# Designing a nanobody against the CBM20 domain of rice DPE2

The target is the CBM20 domain of 4-alpha-glucanotransferase DPE2 from Oryza sativa subsp. japonica.

Target sequence: KKSLNTVTLVFKLPYYTQWGQSLLIAGSEPALGSWNVKQGLSLSPVHQGNELIWSGRVSVATGFTCQYNYYVVDDNKNVLRSESGEKRKLVLPEGVQDGDVVEIRDWWQ

Starting nanobody, numbered sequentially along the chain: QVQLQESGGGLVQPGSSLRLSCAASGFSSIIYKMHWVRQAPGKGPEWVSSINGEGDDKNYATSVKGRFSISRDNPSKTLYLQMNSLRPEDSAVYYCAAETTFPGPRREIIVTYRGQGTQVTVSS

Predicted structure:
């Protein structure tokens, strides 16, 4: 069996949520739910100092490119708020190889 | 093209020293932080040590503190790990890793590049 060329993506978003709210990513590719929020990448909260940072990881191919947005959801993944404007685009930096980690630190404007 | 190449591993007896090197090339952006990570057979990766871009902020895992010393030579783009008083539990494949940053609007992308590793075996 041959190892595929894969990269770990780590998404991080500082975002303050109220109780019962969480963050997820939905995007164009199957790894991000193909724009279906219920199949998107659910993020986990991490407290870092005075910040609340939502983080999630996914393994993708080295040539990965996508569009995506962040969504605030309730416990049933109903969308409470979504990013406005143009969808985010991700193109991996040149030279990213198998086994590399790409951390994407985004912020909600 | 970004490349990291480790060297200096080998088979040594307990109490011996080894010096690992990691040569970096192909980077078009600033390398701010470098790491050594090791992985023994059947175990998950274990962070060993880190050093910032200027070389003056060094950190070590408790298991190696006092025995290992990290350093870098920025003109030659080389990272080093001096390993003294080696123990059998230090046996692992040692990887170097380099962090670099790609800033953008509403985002910052940080890539951690990793080398292929060099084997260290400490055995009687």
């Amino acid at each position: 069996k041959k190892s595929l060329n894969t990269v770990t993506l780590v998404f991080k978003l500082p975002y303050y949520t109220q109780w019962g709210q969480s963050l997820l990513i939905a995007g164009s590719e199957p790894a991000l739910g193909s724009w279906n929020v219920k199949q998107g990448l659910s993020l986990s909260p991490v407290h870092q100092g005075n910040e609340l940072i939502w983080s999630g990881r996914v393994s993708v191919a080295t040539g990965f490119t996508c569009q995506y947005n962040y969504y605030v959801v309730d416990d049933n993944k109903n969308v409470l708020r979504s990013e406005s404007g143009e969808k985010r685009k991700l193109v991996l930096p040149e030279g990213v190889q198998d086994g590399d980690v790409v951390e994407i630190r985004d912020w909600w404007q | 093209q970004v490349q990291l190449q480790e060297s200096g591993g080998g088979l040594v007896q307990p109490g011996s020293s080894l010096r690992l090197s990691c040569a970096a090339s192909g980077f078009s952006s600033i390398i701010y932080k470098m790491h050594w990570v090791r992985q023994a057979p059947g175990k998950g990766p274990e962070w060993v040590s880190s050093i910032n871009g200027e070389g003056d902020d060094k950190n070590y895992a408790t298991s190696v503190k006092g025995r290992f010393s990290i350093s870098r030579d920025n003109p030659s783009k080389t990272l080093y790990l001096q390993m003294n008083s080696l123990r059998p539990e230090d046996s692992a494949v040692y990887y170097c890793a380099a962090e670099t940053t790609f800033p953008g609007p509403r985002r910052e992308i940080i890539v951690t590049y990793r080398g292929q590793g060099t084997q260290v075996t400490v055995s009687s």

Every structure and binding outcome here comes from prediction, and none has been measured.

## CDR3 along the target's strand

Trial 1. Does R107F+I110V, in the binder's CDR3 loop, disrupt association with the target?

Prediction: Yes, association is disrupted. Binder Arg107 forms a salt bridge with target Asp106 and hydrogen bonds to target Tyr68 and the Lys89 backbone. Phenylalanine cannot make these bonds and only grazes the surface, suggesting a poor match for this polar patch. Binder Val110 keeps its backbone bond to target Glu103 but no longer packs against it. The starting design remains the parent, the best design so far.

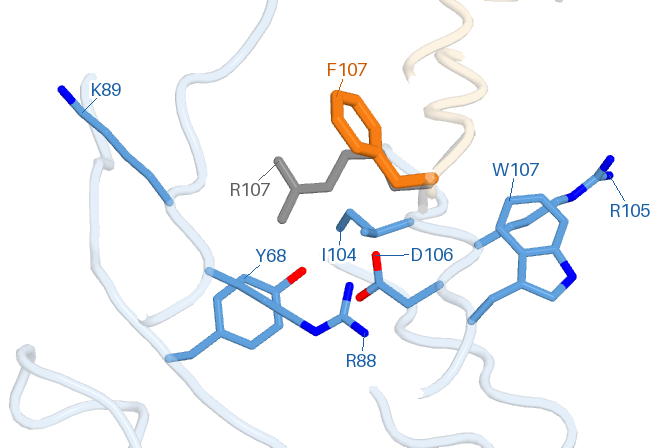
R107F near target Tyr68, Arg88 and Asp106, with the old side chain gray, the new one orange and target residues blue. Each close-up shows one of several predicted models, with close polar atoms joined by dashes; a bond that most other predictions lack is treated as absent in the text.

Trial 2. Does R106N+R107S give the target a stronger partner than the parent?

Prediction: No, a weaker one. The binder's arginines give up salt bridges to target Glu83 and Asp106. Binder Asn106 hydrogen bonds to target Gln109 and the Trp107 backbone, while binder Ser107 simply rests against target Asp106. These neutral contacts may not repay the lost charge pairs.

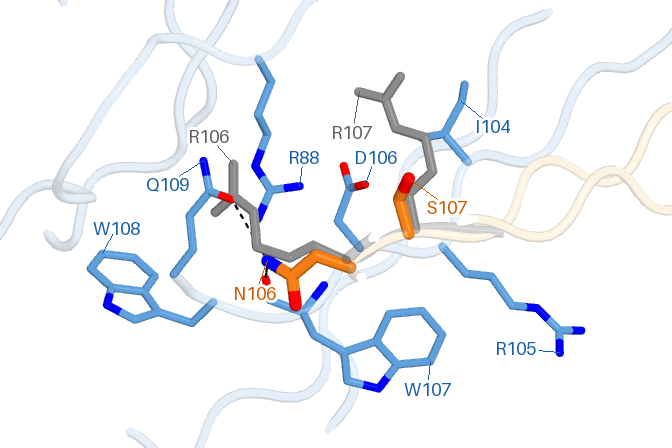
R106N+R107S beside target Asp106, Trp107 and Gln109.

Trial 3. Up, down or flat: how does F102V+R106G affect binding?

Prediction: Down. Binder Val102, also in CDR3, touches target Pro93 as phenylalanine does. Binder Gly106, with no side chain, loses the salt bridge to target Glu83, and the backbone bond to target Trp107 goes too. Either mutation could be responsible.

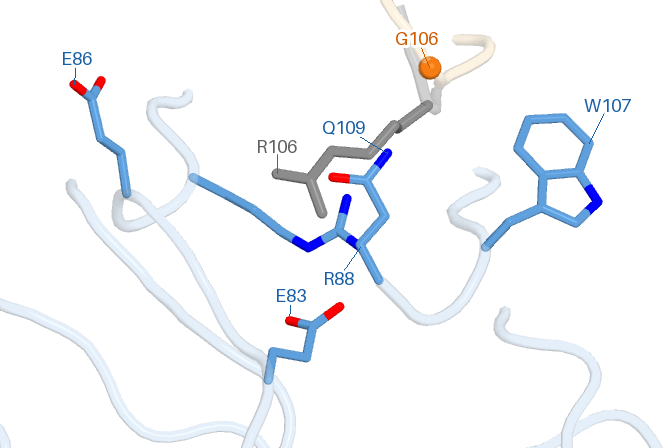
R106G with target Glu83, Trp107 and Gln109.

Trial 4. For binding, is R106N+T112I an improvement or a regression over the parent?

Prediction: A regression. Binder Asn106 again trades the salt bridge with target Glu83 for hydrogen bonds. Near the end of CDR3, Ile112 keeps the backbone bond to target Val101 and adds hydrophobic packing against it, apparently too little to make the pair worthwhile.

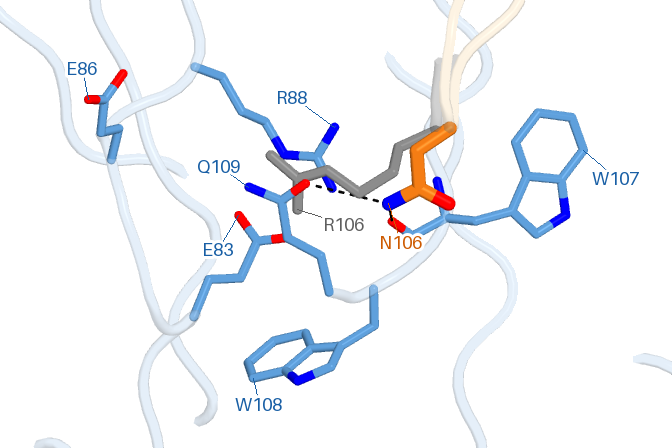
R106N among target Glu83, Arg88, Trp107 and Gln109.

Trial 5. Does I110H+T112I disrupt the binder's association with the target?

Prediction: No, association is about the same. Binder His110 keeps the backbone bond to target Glu103 but loses isoleucine's packing against target Glu103 and Arg105. Binder Ile112 hardly reaches target Val101 this time. New packing elsewhere, including binder Tyr113 on target Gly95, may compensate. A tie leaves the parent in place.

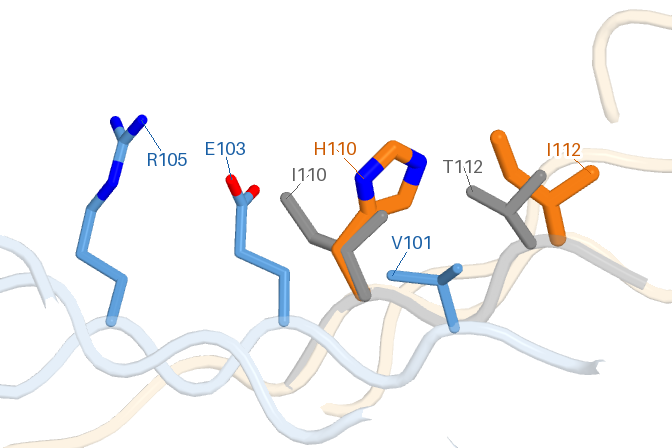
H110 and I112, from I110H+T112I, beside target Val101, Glu103 and Arg105.

Trial 6. Would R107S+I110V offer the target a stronger partner than the parent?

Prediction: No, an equivalent one. Binder Ser107 still touches target Asp106 but lacks arginine's polar bonds, and binder Val110 still leans on target Arg105. A new salt bridge from binder Glu108 to target Arg105 may offset the loss. The binder's Arg107 therefore looks replaceable in some settings.

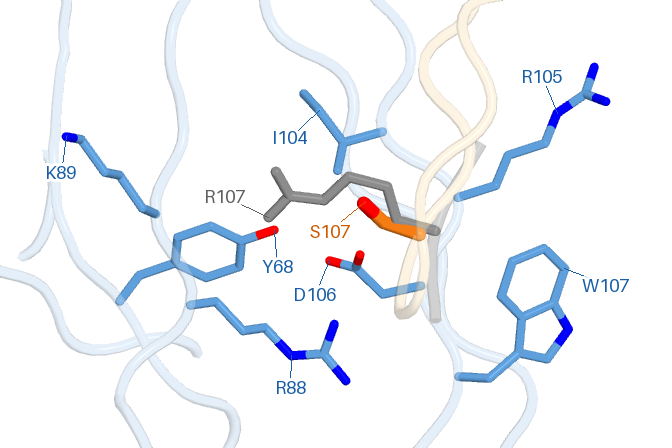
R107S near target Tyr68, Arg88 and Asp106.

Trial 7. Does I110V alone send binding up, down or leave it flat?

Prediction: Flat. Valine is one carbon smaller than isoleucine, and both are beta-branched residues suited to strands. Binder Val110 stops packing against target Glu103 but retains their backbone bond and its contact with target Arg105, so the extra carbon seems dispensable.

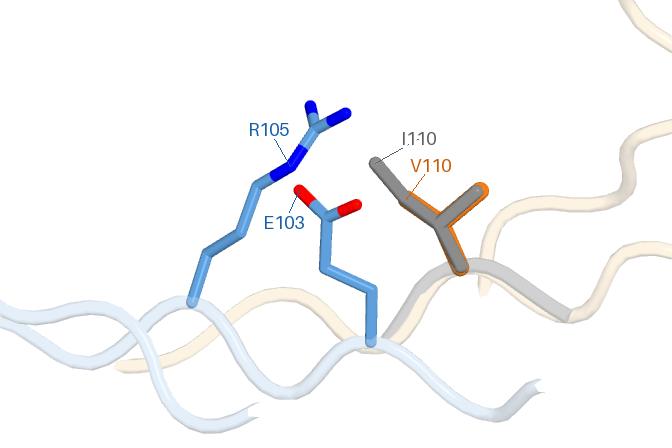
I110V with target Glu103 and Arg105.

Trial 8. Is I110V+T112Y an improvement or a regression in binding?

Prediction: An improvement. Binder Thr112 offers only a backbone bond to target Val101. Tyrosine keeps it, lays its ring against that valine and hydrogen bonds to target Glu103. Since I110V alone is neutral, the gain probably comes from tyrosine, which can serve both a hydrophobic and a polar neighbor. Both mutations enter the parent.

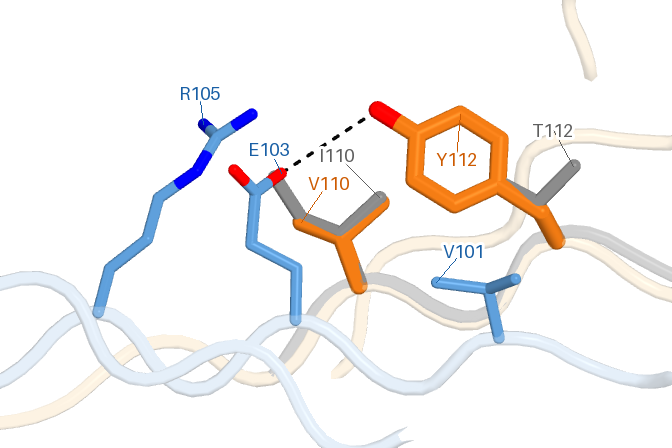
I110V+T112Y alongside target Val101, Glu103 and Arg105.

## CDR3 and the flanking target loops

Trial 9. Does R106M+I109Y disrupt the new parent's association with the target?

Prediction: Yes, association is disrupted. Binder Met106 loses the backbone bond to target Trp107 and makes only glancing contact. Binder Tyr109 reaches beyond isoleucine's contact with target Pro93 to target Leu90, Ile104 and the Val91 backbone. Meanwhile, binder Tyr113 loses its hold on the target's Glu94 to Val96 loop. The losses appear to outweigh the added packing.

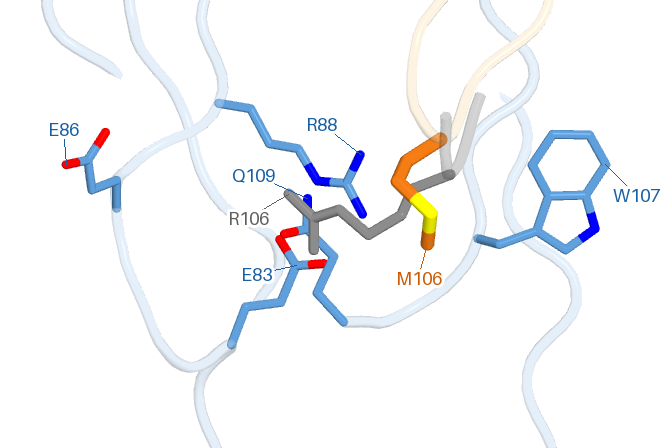
R106M near target Arg88, Trp107 and Gln109.

Trial 10. Does R106N by itself make a stronger partner for the target?

Prediction: No, an equivalent one. In this parent, binder Arg106 has no salt bridge to target Glu83 and sits near the similarly charged target Arg88. Asparagine removes that charge and hydrogen bonds to target Gln109 and the Trp107 backbone, apparently an even exchange.

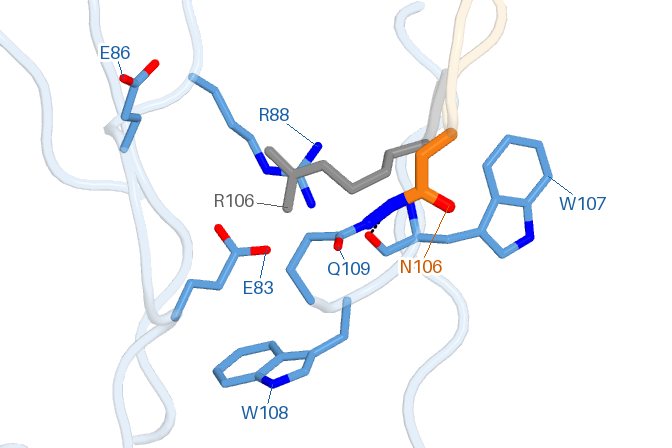
R106N beside target Arg88, Trp107 and Gln109.

Trial 11. Up, down or flat: what does R107T+I109Y do to binding?

Prediction: Flat. Binder Thr107 gives up arginine's salt bridge but hydrogen bonds to target Arg88 and Asp106. Binder Tyr109 spreads over the hydrophobic target residues Leu90, Pro93, Val102 and Ile104. The backbone bond between binder Arg106 and target Trp107 disappears, and the broader packing brings no net gain.

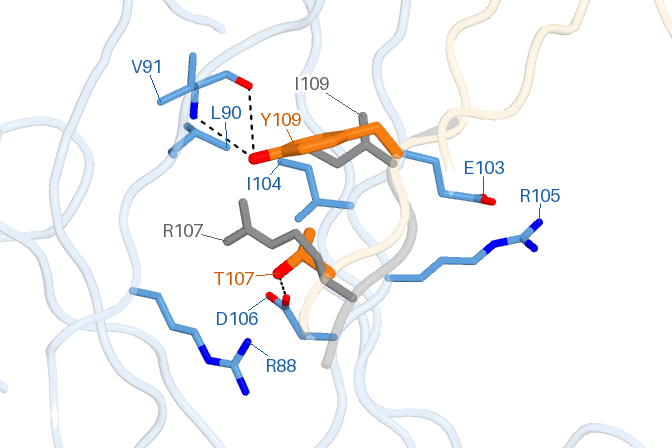
R107T+I109Y with target Arg88, Leu90, Ile104 and Asp106.

Trial 12. Compared with the parent, is Y113K an improvement or a regression in binding?

Prediction: An improvement. At the end of CDR3, Tyr113 lies against target Gly95 and Val96 and bonds to the target's Glu94 backbone. Lysine instead bonds to the target's Gly95 backbone and forms a salt bridge with target Asp100. Pairing with that acidic residue is the likely benefit. Y113K is carried forward.

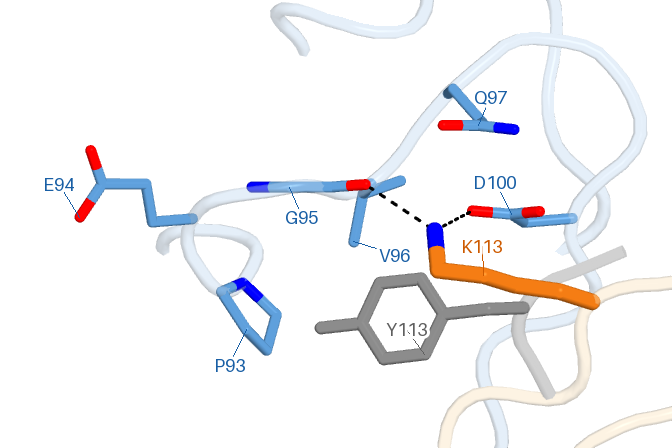
Y113K beside target Glu94, Gly95, Val96 and Asp100.

Trial 13. Is association with the target disrupted by E108D+I109Y?

Prediction: Yes, it is disrupted. The shorter binder Asp108 retains its backbone bond to target Arg105 but loses glutamate's salt bridge and packing there. Binder Tyr109 again adds contacts with target Leu90, Val91 and Ile104. The cost cannot be assigned to either mutation, although no pair containing I109Y has beaten its parent.

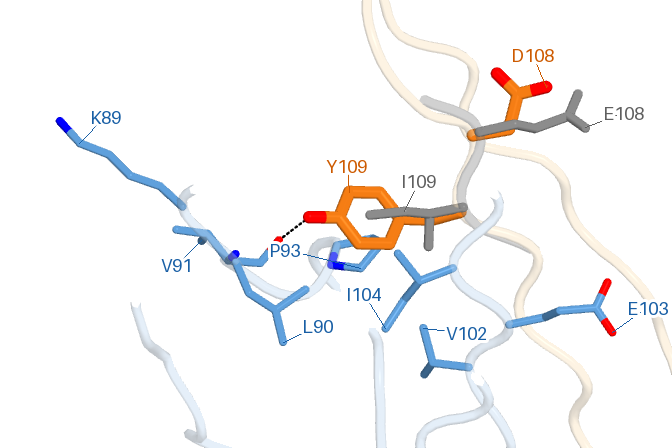
E108D+I109Y near target Leu90, Val91, Pro93 and Ile104.

## Around target Arg88 and Arg105

Trial 14. Does the target gain a stronger partner from R106G+R107T?

Prediction: No, an equivalent one. Binder Gly106 loses a hydrogen bond to target Gln109, while binder Thr107 replaces arginine's bonds with hydrogen bonds to target Arg88 and Asp106. Less positive charge beside target Arg88 may balance the lost contacts.

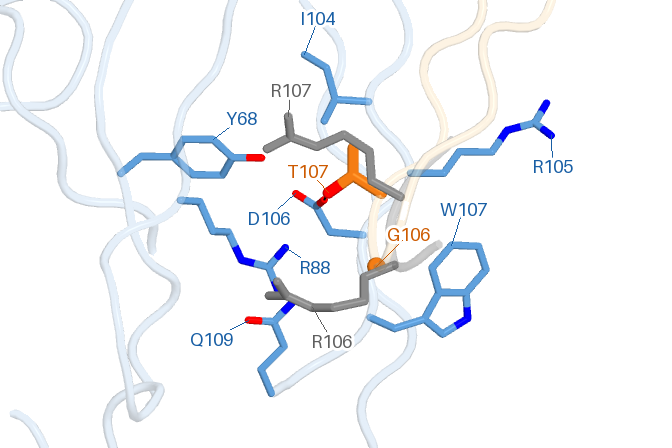
R106G+R107T with target Arg88, Asp106 and Gln109.

Trial 15. Up, down or flat: where does R107T+E108D take binding?

Prediction: Up, slightly. Binder Thr107 again hydrogen bonds to target Arg88 and Asp106, and binder Arg106 gains a bond to the backbone of target Glu86. Binder Asp108 loses the salt bridge to target Arg105. Reduced repulsion near target Arg88 may help, but neither mutation is tested alone, and the other R107T pairs only tie. Both mutations join the parent.

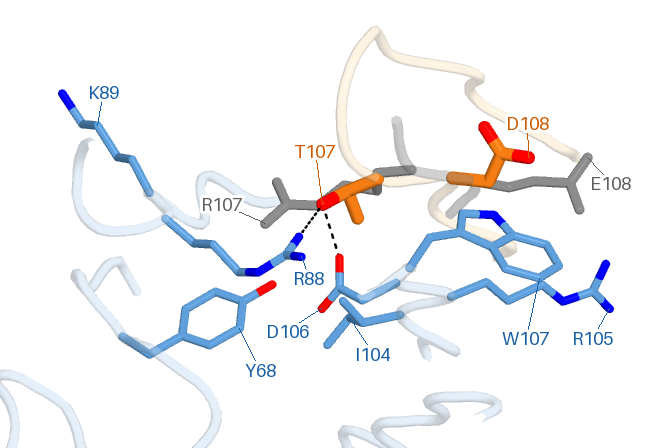
R107T+E108D among target Arg88, Arg105 and Asp106.

Trial 16. Is R106W+K113Y an improvement or a regression in binding?

Prediction: A regression. Binder Trp106 exchanges bonds to target Glu86 and Arg88 for contacts with target Trp107 and Gln109. Binder Tyr113 returns to target Gly95 and Val96, giving up the salt bridge to target Asp100. Undoing trial 12 probably contributes, while tryptophan's own effect is unknown.

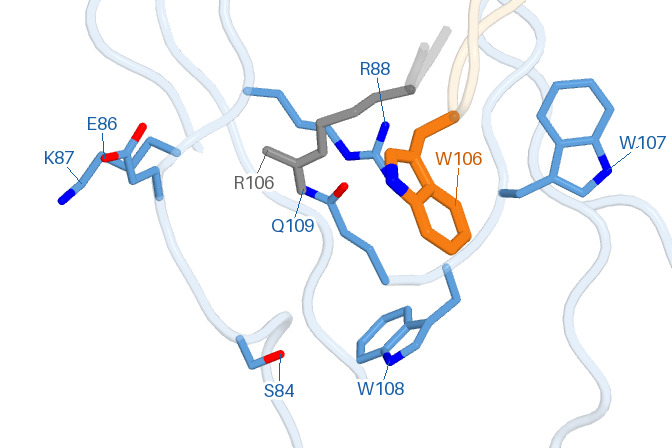
R106W near target Glu86, Arg88, Trp107 and Gln109.

Trial 17. Does V110I disrupt the binder's association with the target?

Prediction: No, association is essentially unaffected. Binder Ile110 regains packing against target Glu103 while keeping their backbone bond and its contact with target Arg105. As in trial 7, the side chains seem interchangeable, and the parent keeps valine.

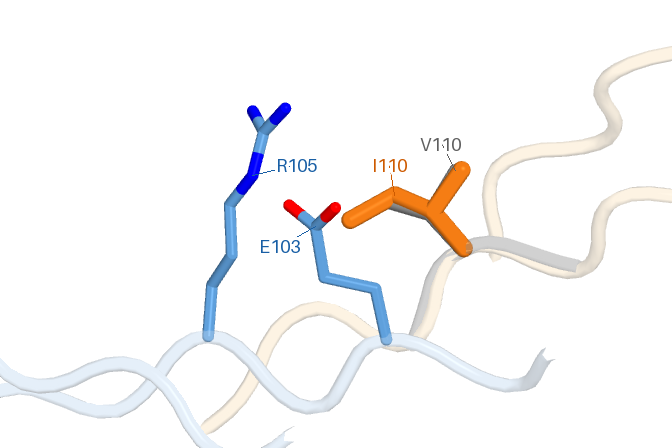
V110I beside target Glu103 and Arg105.

## The whole interface

The best design comes from trial 15 and carries R107T+E108D+I110V+T112Y+Y113K. It is predicted to bind far better than the starting nanobody, and its interface is modelled with confidence.

Final sequence: QVQLQESGGGLVQPGSSLRLSCAASGFSSIIYKMHWVRQAPGKGPEWVSSINGEGDDKNYATSVKGRFSISRDNPSKTLYLQMNSLRPEDSAVYYCAAETTFPGPRTDIVVYKRGQGTQVTVSS

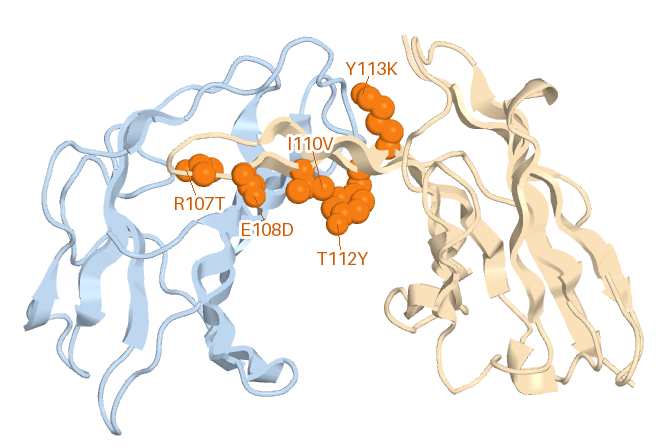
The final complex, with the target pale blue, the binder pale orange and side chains that differ from the start as orange spheres.

The predictions favor a CDR3 that runs along the target like an added strand, with binder positions 108, 110 and 112 making backbone bonds to target Arg105, Glu103 and Val101. Hydrophobic side chains accompany it: binder Phe102 and Ile109 meet target Pro93, and binder Val111 meets target Val96 and Val102.

The best-supported choices in the binder are tyrosine at 112, for packing and hydrogen bonding, and lysine at 113, opposite target Asp100. Position 110 takes valine or isoleucine equally well. Position 107 suits a polar side chain facing target Arg88 and Asp106, with threonine slightly favored when paired with aspartate at 108.

The predictions give no reason to put large hydrophobic residues at binder positions 106 or 107, or tyrosine at 109, although all of these appear only in paired mutations. Binder Arg106 can sometimes be replaced without predicted cost, but no variant lacking it comes out ahead.